The target was a PIN domain-containing protein from Pseudomonadota: MSSFKIVVRKRRVTDRVIVLDASAVVAAFFDEPGADTVAEQMSGALMSAVNYAEVVAKLVDRGIPDSQILEVMAQLDVEVVPADRDQATIAGLLRAETRAAGLSLGDRSCLALAINRRGVALTMDRAWASLQLDVEILVAR

The starting design was a 74-residue minibinder: LSPEKGYYRGELEEAEERIAEAVRRLEPGTVRNFRASITLSLIRGVLRDIEDLSDEEVRREYREIRPMARFILA

The predicted pose of the binder on its target:
Amino acid sequence: MSSFKIVVRKRRVTDRVIVLDASAVVAAFFDEPGADTVAEQMSGALMSAVNYAEVVAKLVDRGIPDSQILEVMAQLDVEVVPADRDQATIAGLLRAETRAAGLSLGDRSCLALAINRRGVALTMDRAWASLQLDVEILVAR
Amino acid sequence: LSPEKGYYRGELEEAEERIAEAVRRLEPGTVRNFRASITLSLIRGVLRDIEDLSDEEVRREYREIRPMARFILA
């Protein structure tokens, strides 16, 4: 048995909660580069409801029937967090520091949740690596 | 049906059977079950539409599906 799996079985890149960006979940579903890293962190992670909607929309775009999308998404072992007023405020305030990198409202919603929960944002988007924000960001690709 | 699409249809039909079995076998809520379920949907979508898709469209879908299916069945 590979010792790599034993190390990864402990699942701790950090002791803080993982907050998943939509790109990370999509990568795990479609086996994109970095998918295994995301899969190892997924169980028990948080996900903004905004990012959840983005993943659902991506599955729609790929032609997956609604009933199967509902089944797959319902089985996902993540906590889906509503975007409350505090998170919405943080996401809005992030505009100035993220505009040049082209981060969407969805991207800022992920970061806002991570800031709000003192967690770590997990993304596949390398553009996030250059951000100078008061939140830890892991790029799994 | 063109010879190229006929080849892809045969490959996808075999994969559909094996992936469907994998979906039944894999524990719900796991990443492997999610990947198998999505892969099965993609296979079934191409098979359903194969007569209406161009050779290029089928080839493009097959190139995406094949590595996903091989990983699941490995």

The site on the target was mostly helical. It offered nonpolar side chains (A28, F29, F30, A39, M42, I64, V72 and L76), acidic ones (D31, E32, D36 and E71), the basic R62 and the polar Q68 and Q75. All structures and binding effects here were computed, not measured, and may be mistaken. Each design was made from and compared with the parent, meaning the best design up to that point.

The first substitution was R35V, in helix 2 of the binder. The starting design had no reliable pose, so the arginine's partners were unknown. Carrying R35V, the binder was predicted to bind more weakly than the parent. It could not be placed reliably either, leaving no contacts to explain the difference.

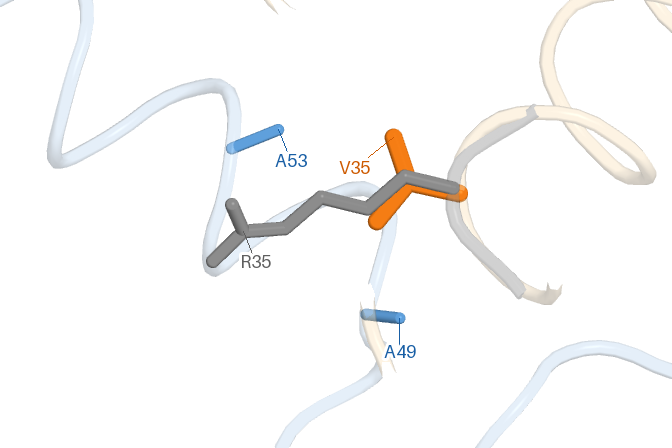
R35V near target A49 and A53, with the old binder laid onto the new pose, the old side chain gray, the new one orange and target residues blue. The close-ups each come from a single predicted structure, whose polar contacts are dashed; a bond that most other predictions lack is treated as absent in the text.

V31M replaced a helix 2 valine whose contacts were likewise unknown. Modeling suggested that, upon V31M, the binder gained affinity for the target. A defined pose emerged, with the methionine against target A28, F29, A39 and M42. Its longer, flexible side chain plausibly reached a nonpolar patch that valine could not. This design became the parent.

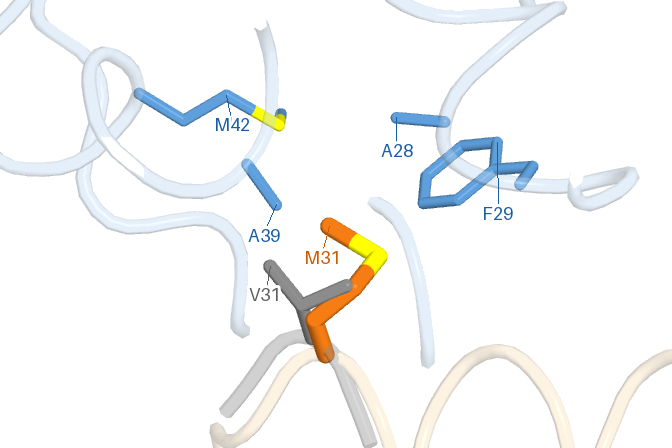
V31M beside target A28, F29, A39 and M42.

In helix 3, E64S removed a glutamate that formed a salt bridge with target R62. The substitution was predicted to impair binding. The pose became uncertain, perhaps because serine was too short to reach the arginine.

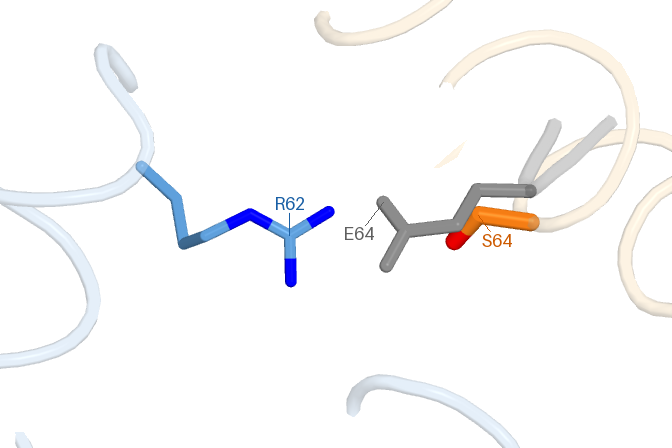
E64S beside target R62.

M68R changed a helix 3 methionine that rested on target F30. With M68R, the design was expected to be a far weaker binder than the parent. No dependable pose remained, and a charge in place of a nonpolar contact was the likely cause.

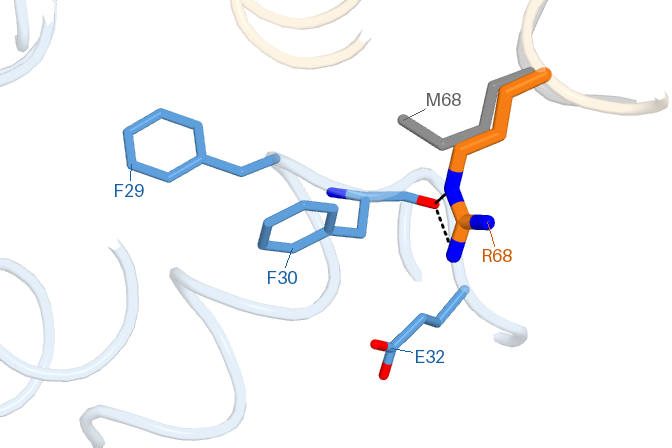
M68R near target F29, F30 and E32.

R35V was then made in the parent containing M31. Here the arginine hydrogen-bonded to the backbone of target A28, lay against D31 and formed salt bridges with D31 and D36. Modeling suggested that the binder lost much of its affinity. Its placement became unclear, presumably because valine could supply neither the charge nor the side-chain hydrogen bond.

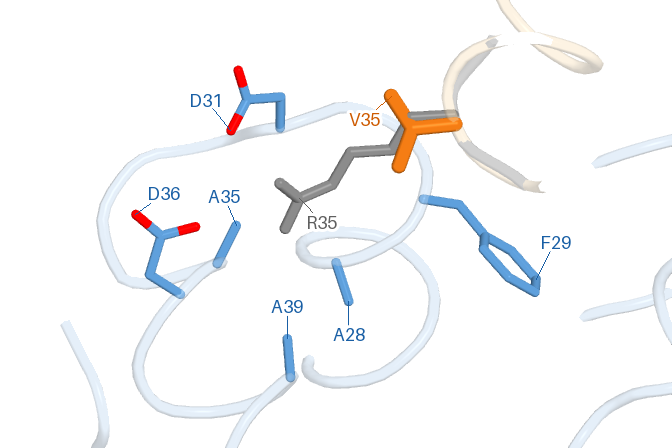
R35V, laid onto the earlier design's pose, with target A28, F29, D31 and D36.

F71R replaced a helix 3 phenylalanine that only grazed target D31. F71R was predicted to improve binding. The arginine lay against target D31 and made salt bridges with D31 and D36, suggesting that this acidic patch suited a cation better than an aromatic ring. The substitution was carried forward.

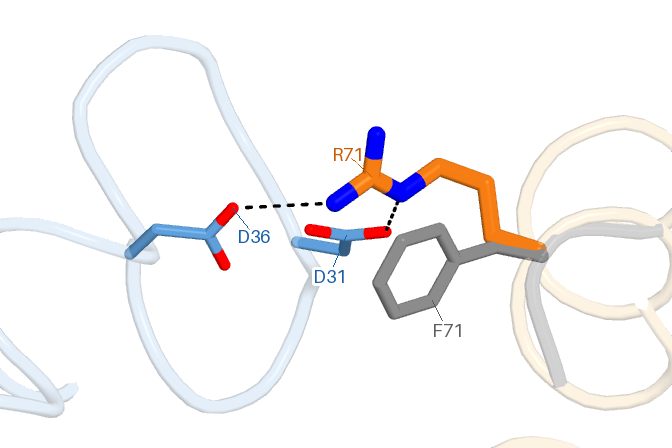
F71R beside target D31 and D36.

Back in helix 2, S37D changed a serine in marginal contact with target V72. Carrying S37D, the binder was computed to be about as strong as the parent. The aspartate sat near the like charge of target E71, apparently at little cost, and was not kept.

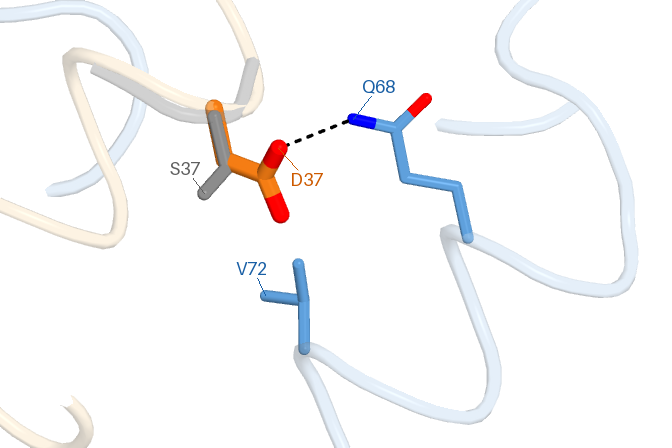
S37D near target Q68 and V72.

I38V shortened a helix 2 isoleucine nestled against target F29, F30 and I64. Modeling suggested that, upon I38V, the binder lost affinity. Valine reached only target F30, while binder M31 lost target F29 and binder F34 lost target V72. Removing a single carbon seemed to loosen the neighboring packing too.

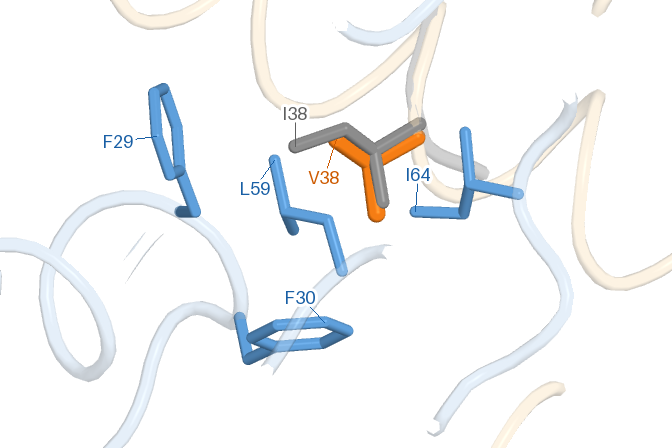
I38V among target F29, F30, L59 and I64.

R35K/R71M changed both arginines that paired with target D31 and D36. Binder R35 also touched target F29 and bonded to the A28 backbone. Together, the substitutions were predicted to impair binding severely. The design had no trustworthy pose. Weaker pairing with the acidic patch was a reasonable explanation, but the loss could not be assigned to either substitution alone.

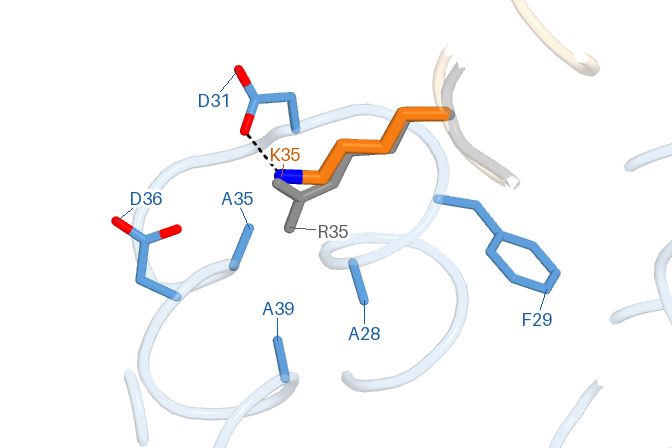
R35K near target A28, F29, D31 and D36.

I38K put lysine in place of the isoleucine that met target F29, F30 and I64. Carrying I38K, the binder was expected to be much weaker than the parent. It could no longer be placed with confidence, likely reflecting the cost of burying a charge among nonpolar side chains.

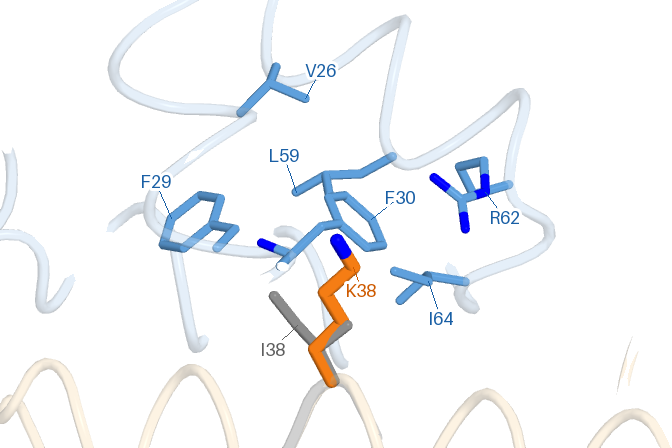
I38K, laid onto the earlier design's pose, with target F29, F30, R62 and I64.

P67R replaced a helix 3 proline that had no consistent contact with the target. Modeling suggested a large gain in affinity. The arginine hydrogen-bonded to the backbone of target F30 and D31, although binder R35 lost its salt bridge with target D36. The new bonds may have anchored the helix, and removing proline, which lacks the backbone NH used in helical hydrogen bonding, may have steadied it. P67R joined V31M and F71R in the parent.

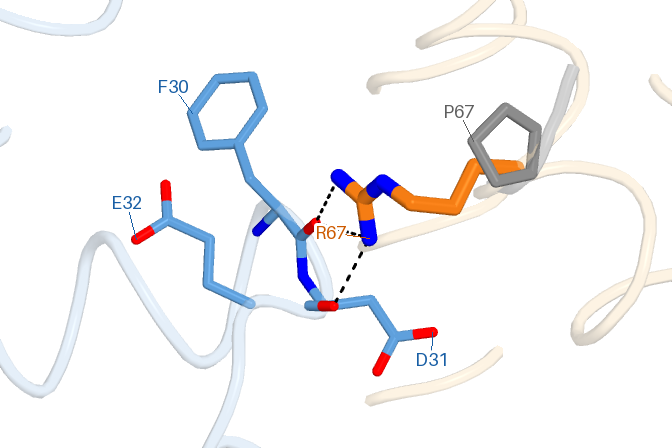
P67R beside target F30, D31 and E32.

Y7R changed a helix 1 tyrosine with no lasting target contact. It made no real difference to predicted binding. The arginine found no partner either, consistent with a position away from the interface. Binder R35 regained its salt bridge with target D36, but the parent stayed as it was.

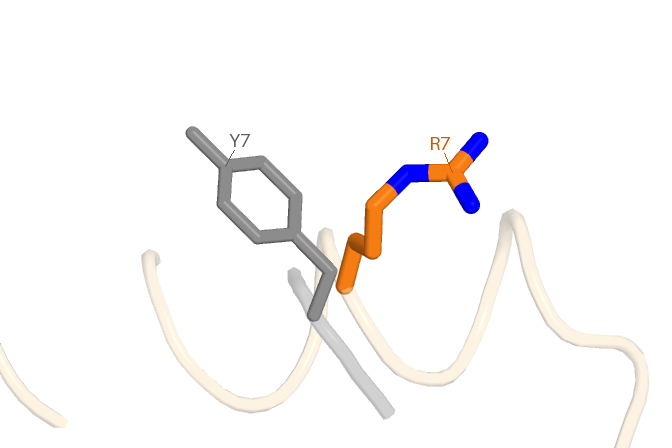
Y7R, with no target residue close enough to be drawn.

E64Q exchanged the glutamate paired with target R62 for its neutral amide counterpart. With E64Q, the binder was predicted to be about as strong as the parent. Glutamine hydrogen-bonded to target R62, and the bridge from binder R35 to target D36 returned. Set beside E64S in an earlier parent, this suggested that reach and hydrogen bonding mattered more than charge. The parent kept E64.

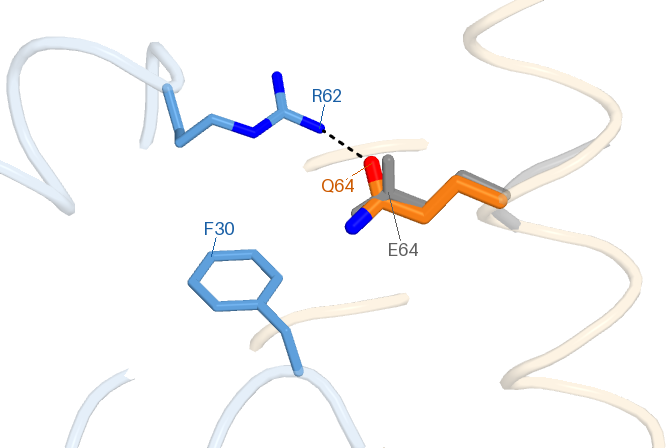
E64Q near target F30 and R62.

M68A trimmed the methionine lying against target F30. Modeling suggested that, upon M68A, affinity fell sharply. Alanine made no steady contact, and binder M31 lost touch with target A39. A methyl group was presumably too small to cover the aromatic ring.

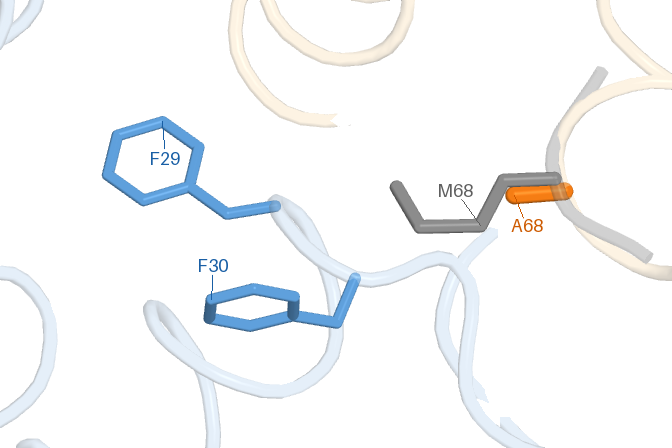
M68A near target F29 and F30.

M68R, now in the parent containing R67 and R71, replaced that same partner of target F30. It was predicted to impair binding greatly. The arginine still touched target F30 and bonded to its backbone, but it approached the like charge of target R62, which lost its salt bridge with binder E64. Binder R35 lost target F29 while regaining D36, and binder S37 and S41 gained hydrogen bonds to target Q68. These additions apparently could not compensate for a charge at a position suited to nonpolar packing.

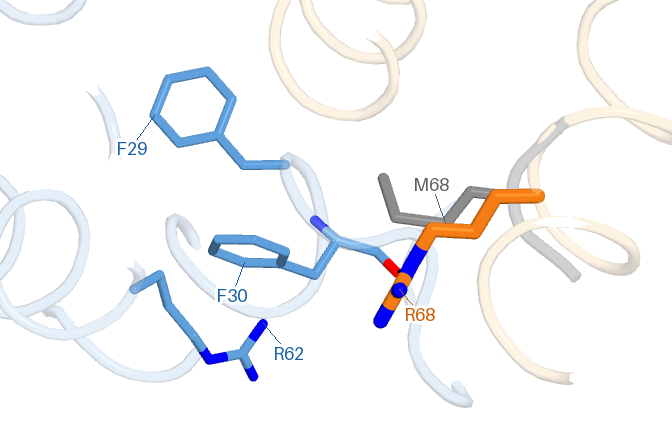
M68R beside target F29, F30 and R62.

F34H altered a helix 2 phenylalanine that contacted target F29, V72, Q75 and L76. Carrying F34H, the binder was expected to roughly match the parent. Histidine kept all these partners except L76, so a smaller, more polar ring seemed adequate. It was not carried forward.

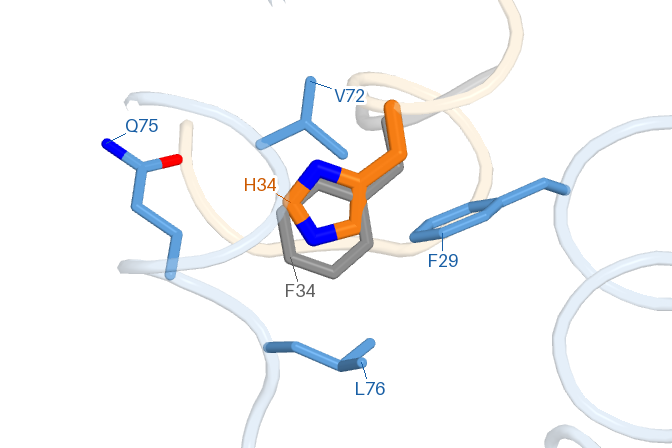
F34H among target F29, V72, Q75 and L76.

R35I removed the arginine that bonded to the backbone of target A28, lay against F29 and D31, and formed a salt bridge with D31. Modeling suggested a large loss of affinity. Isoleucine only packed against target D31, and binder M31 lost target F29, though binder L42 gained target F30. As with valine, a branched hydrocarbon seemed unable to replace arginine's polar interactions.

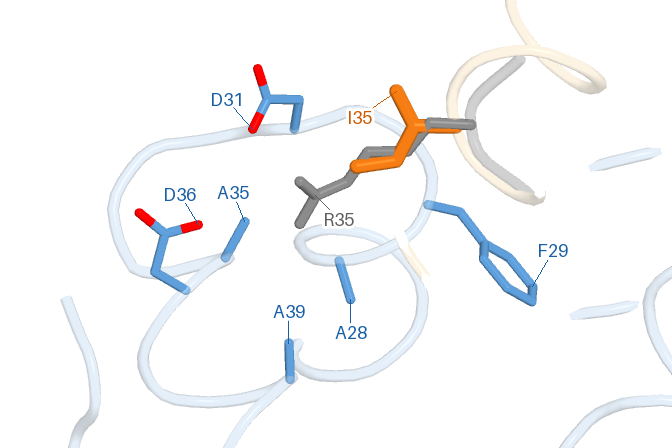
R35I near target A28, F29, D31 and D36.

I38F enlarged the isoleucine seated on target F29, F30 and I64. I38F was computed to weaken binding a great deal. The ring kept those partners and added target L59 and V72, while binder R35, L42 and R48 gained contacts with target D36, I64 and G63, respectively. However, binder M31 and R35 both lost target F29, and binder G29 lost its backbone hydrogen bond to target Q75. The bulkier ring may have levered the start of helix 2 out of position, a reminder that more contacts need not mean a better fit.

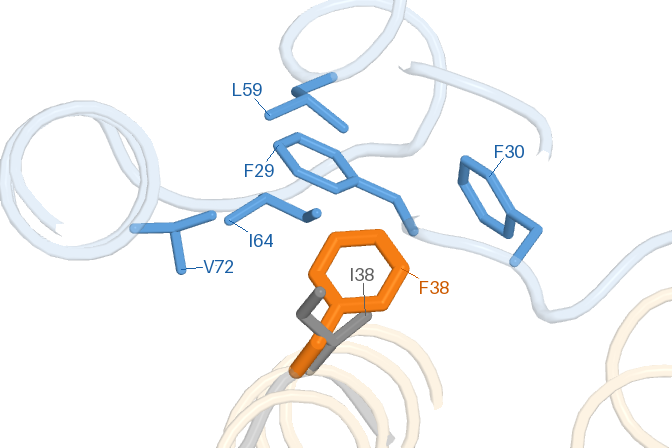
I38F, with the old binder laid onto the new pose, among target F29, F30, L59, I64 and V72.

F34L/S37I changed the phenylalanine that met target F29, V72, Q75 and L76, along with the serine that brushed target Q68 and V72. Carrying both, the design was predicted to be a stronger binder than the parent. Leucine retained target Q75 and L76, isoleucine packed against target Q68, E71 and V72, and binder I38 gained target V72. The pair may have fitted more closely along this target helix, although neither substitution was tested alone. Both were kept.

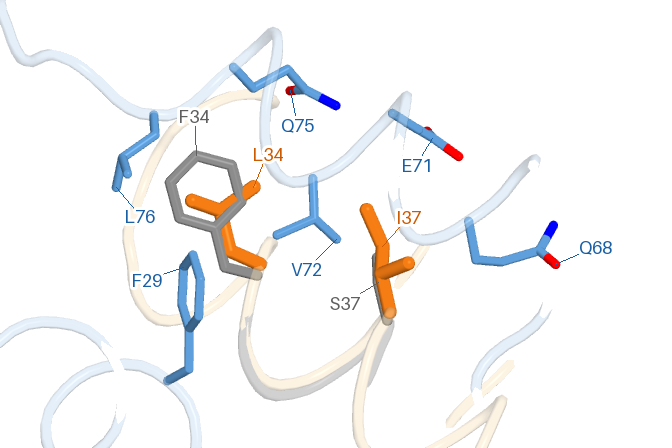
F34L/S37I with target F29, Q68, E71, V72, Q75 and L76.

The best design overall carried V31M/F34L/S37I/P67R/F71R, had a confidently modeled interface and was predicted to bind far better than the start: LSPEKGYYRGELEEAEERIAEAVRRLEPGTMRNLRAIITLSLIRGVLRDIEDLSDEEVRREYREIRRMARRILA

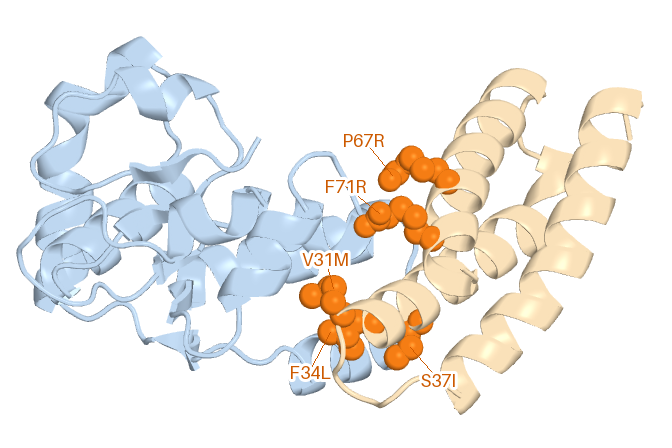
The whole final complex, with the target pale blue, the binder pale orange and the side chains that differ from the start as orange spheres.

For this target, the predictions favored a closely fitted nonpolar center. Methionine at binder position 31 covered target A28, F29 and M42, isoleucine at 38 met target F29, F30, I64 and V72, and methionine at 68 lay on target F30. Leucine at 34 and isoleucine at 37, favored as a pair, extended the packing along the target from Q68 to L76. Binder G29, S41, L42 and E61 also made contacts but were never varied.

Around that center, the predictions favored long polar side chains: arginines at binder positions 35 and 71 for the acidic patch around target D31, arginine at 67 for the backbone of target F30 and D31, and glutamate or glutamine at 64 to reach target R62. They argued against shrinking, enlarging or charging binder I38, replacing M68 with a tiny or positive residue, making R35 nonpolar, and shortening E64 to serine.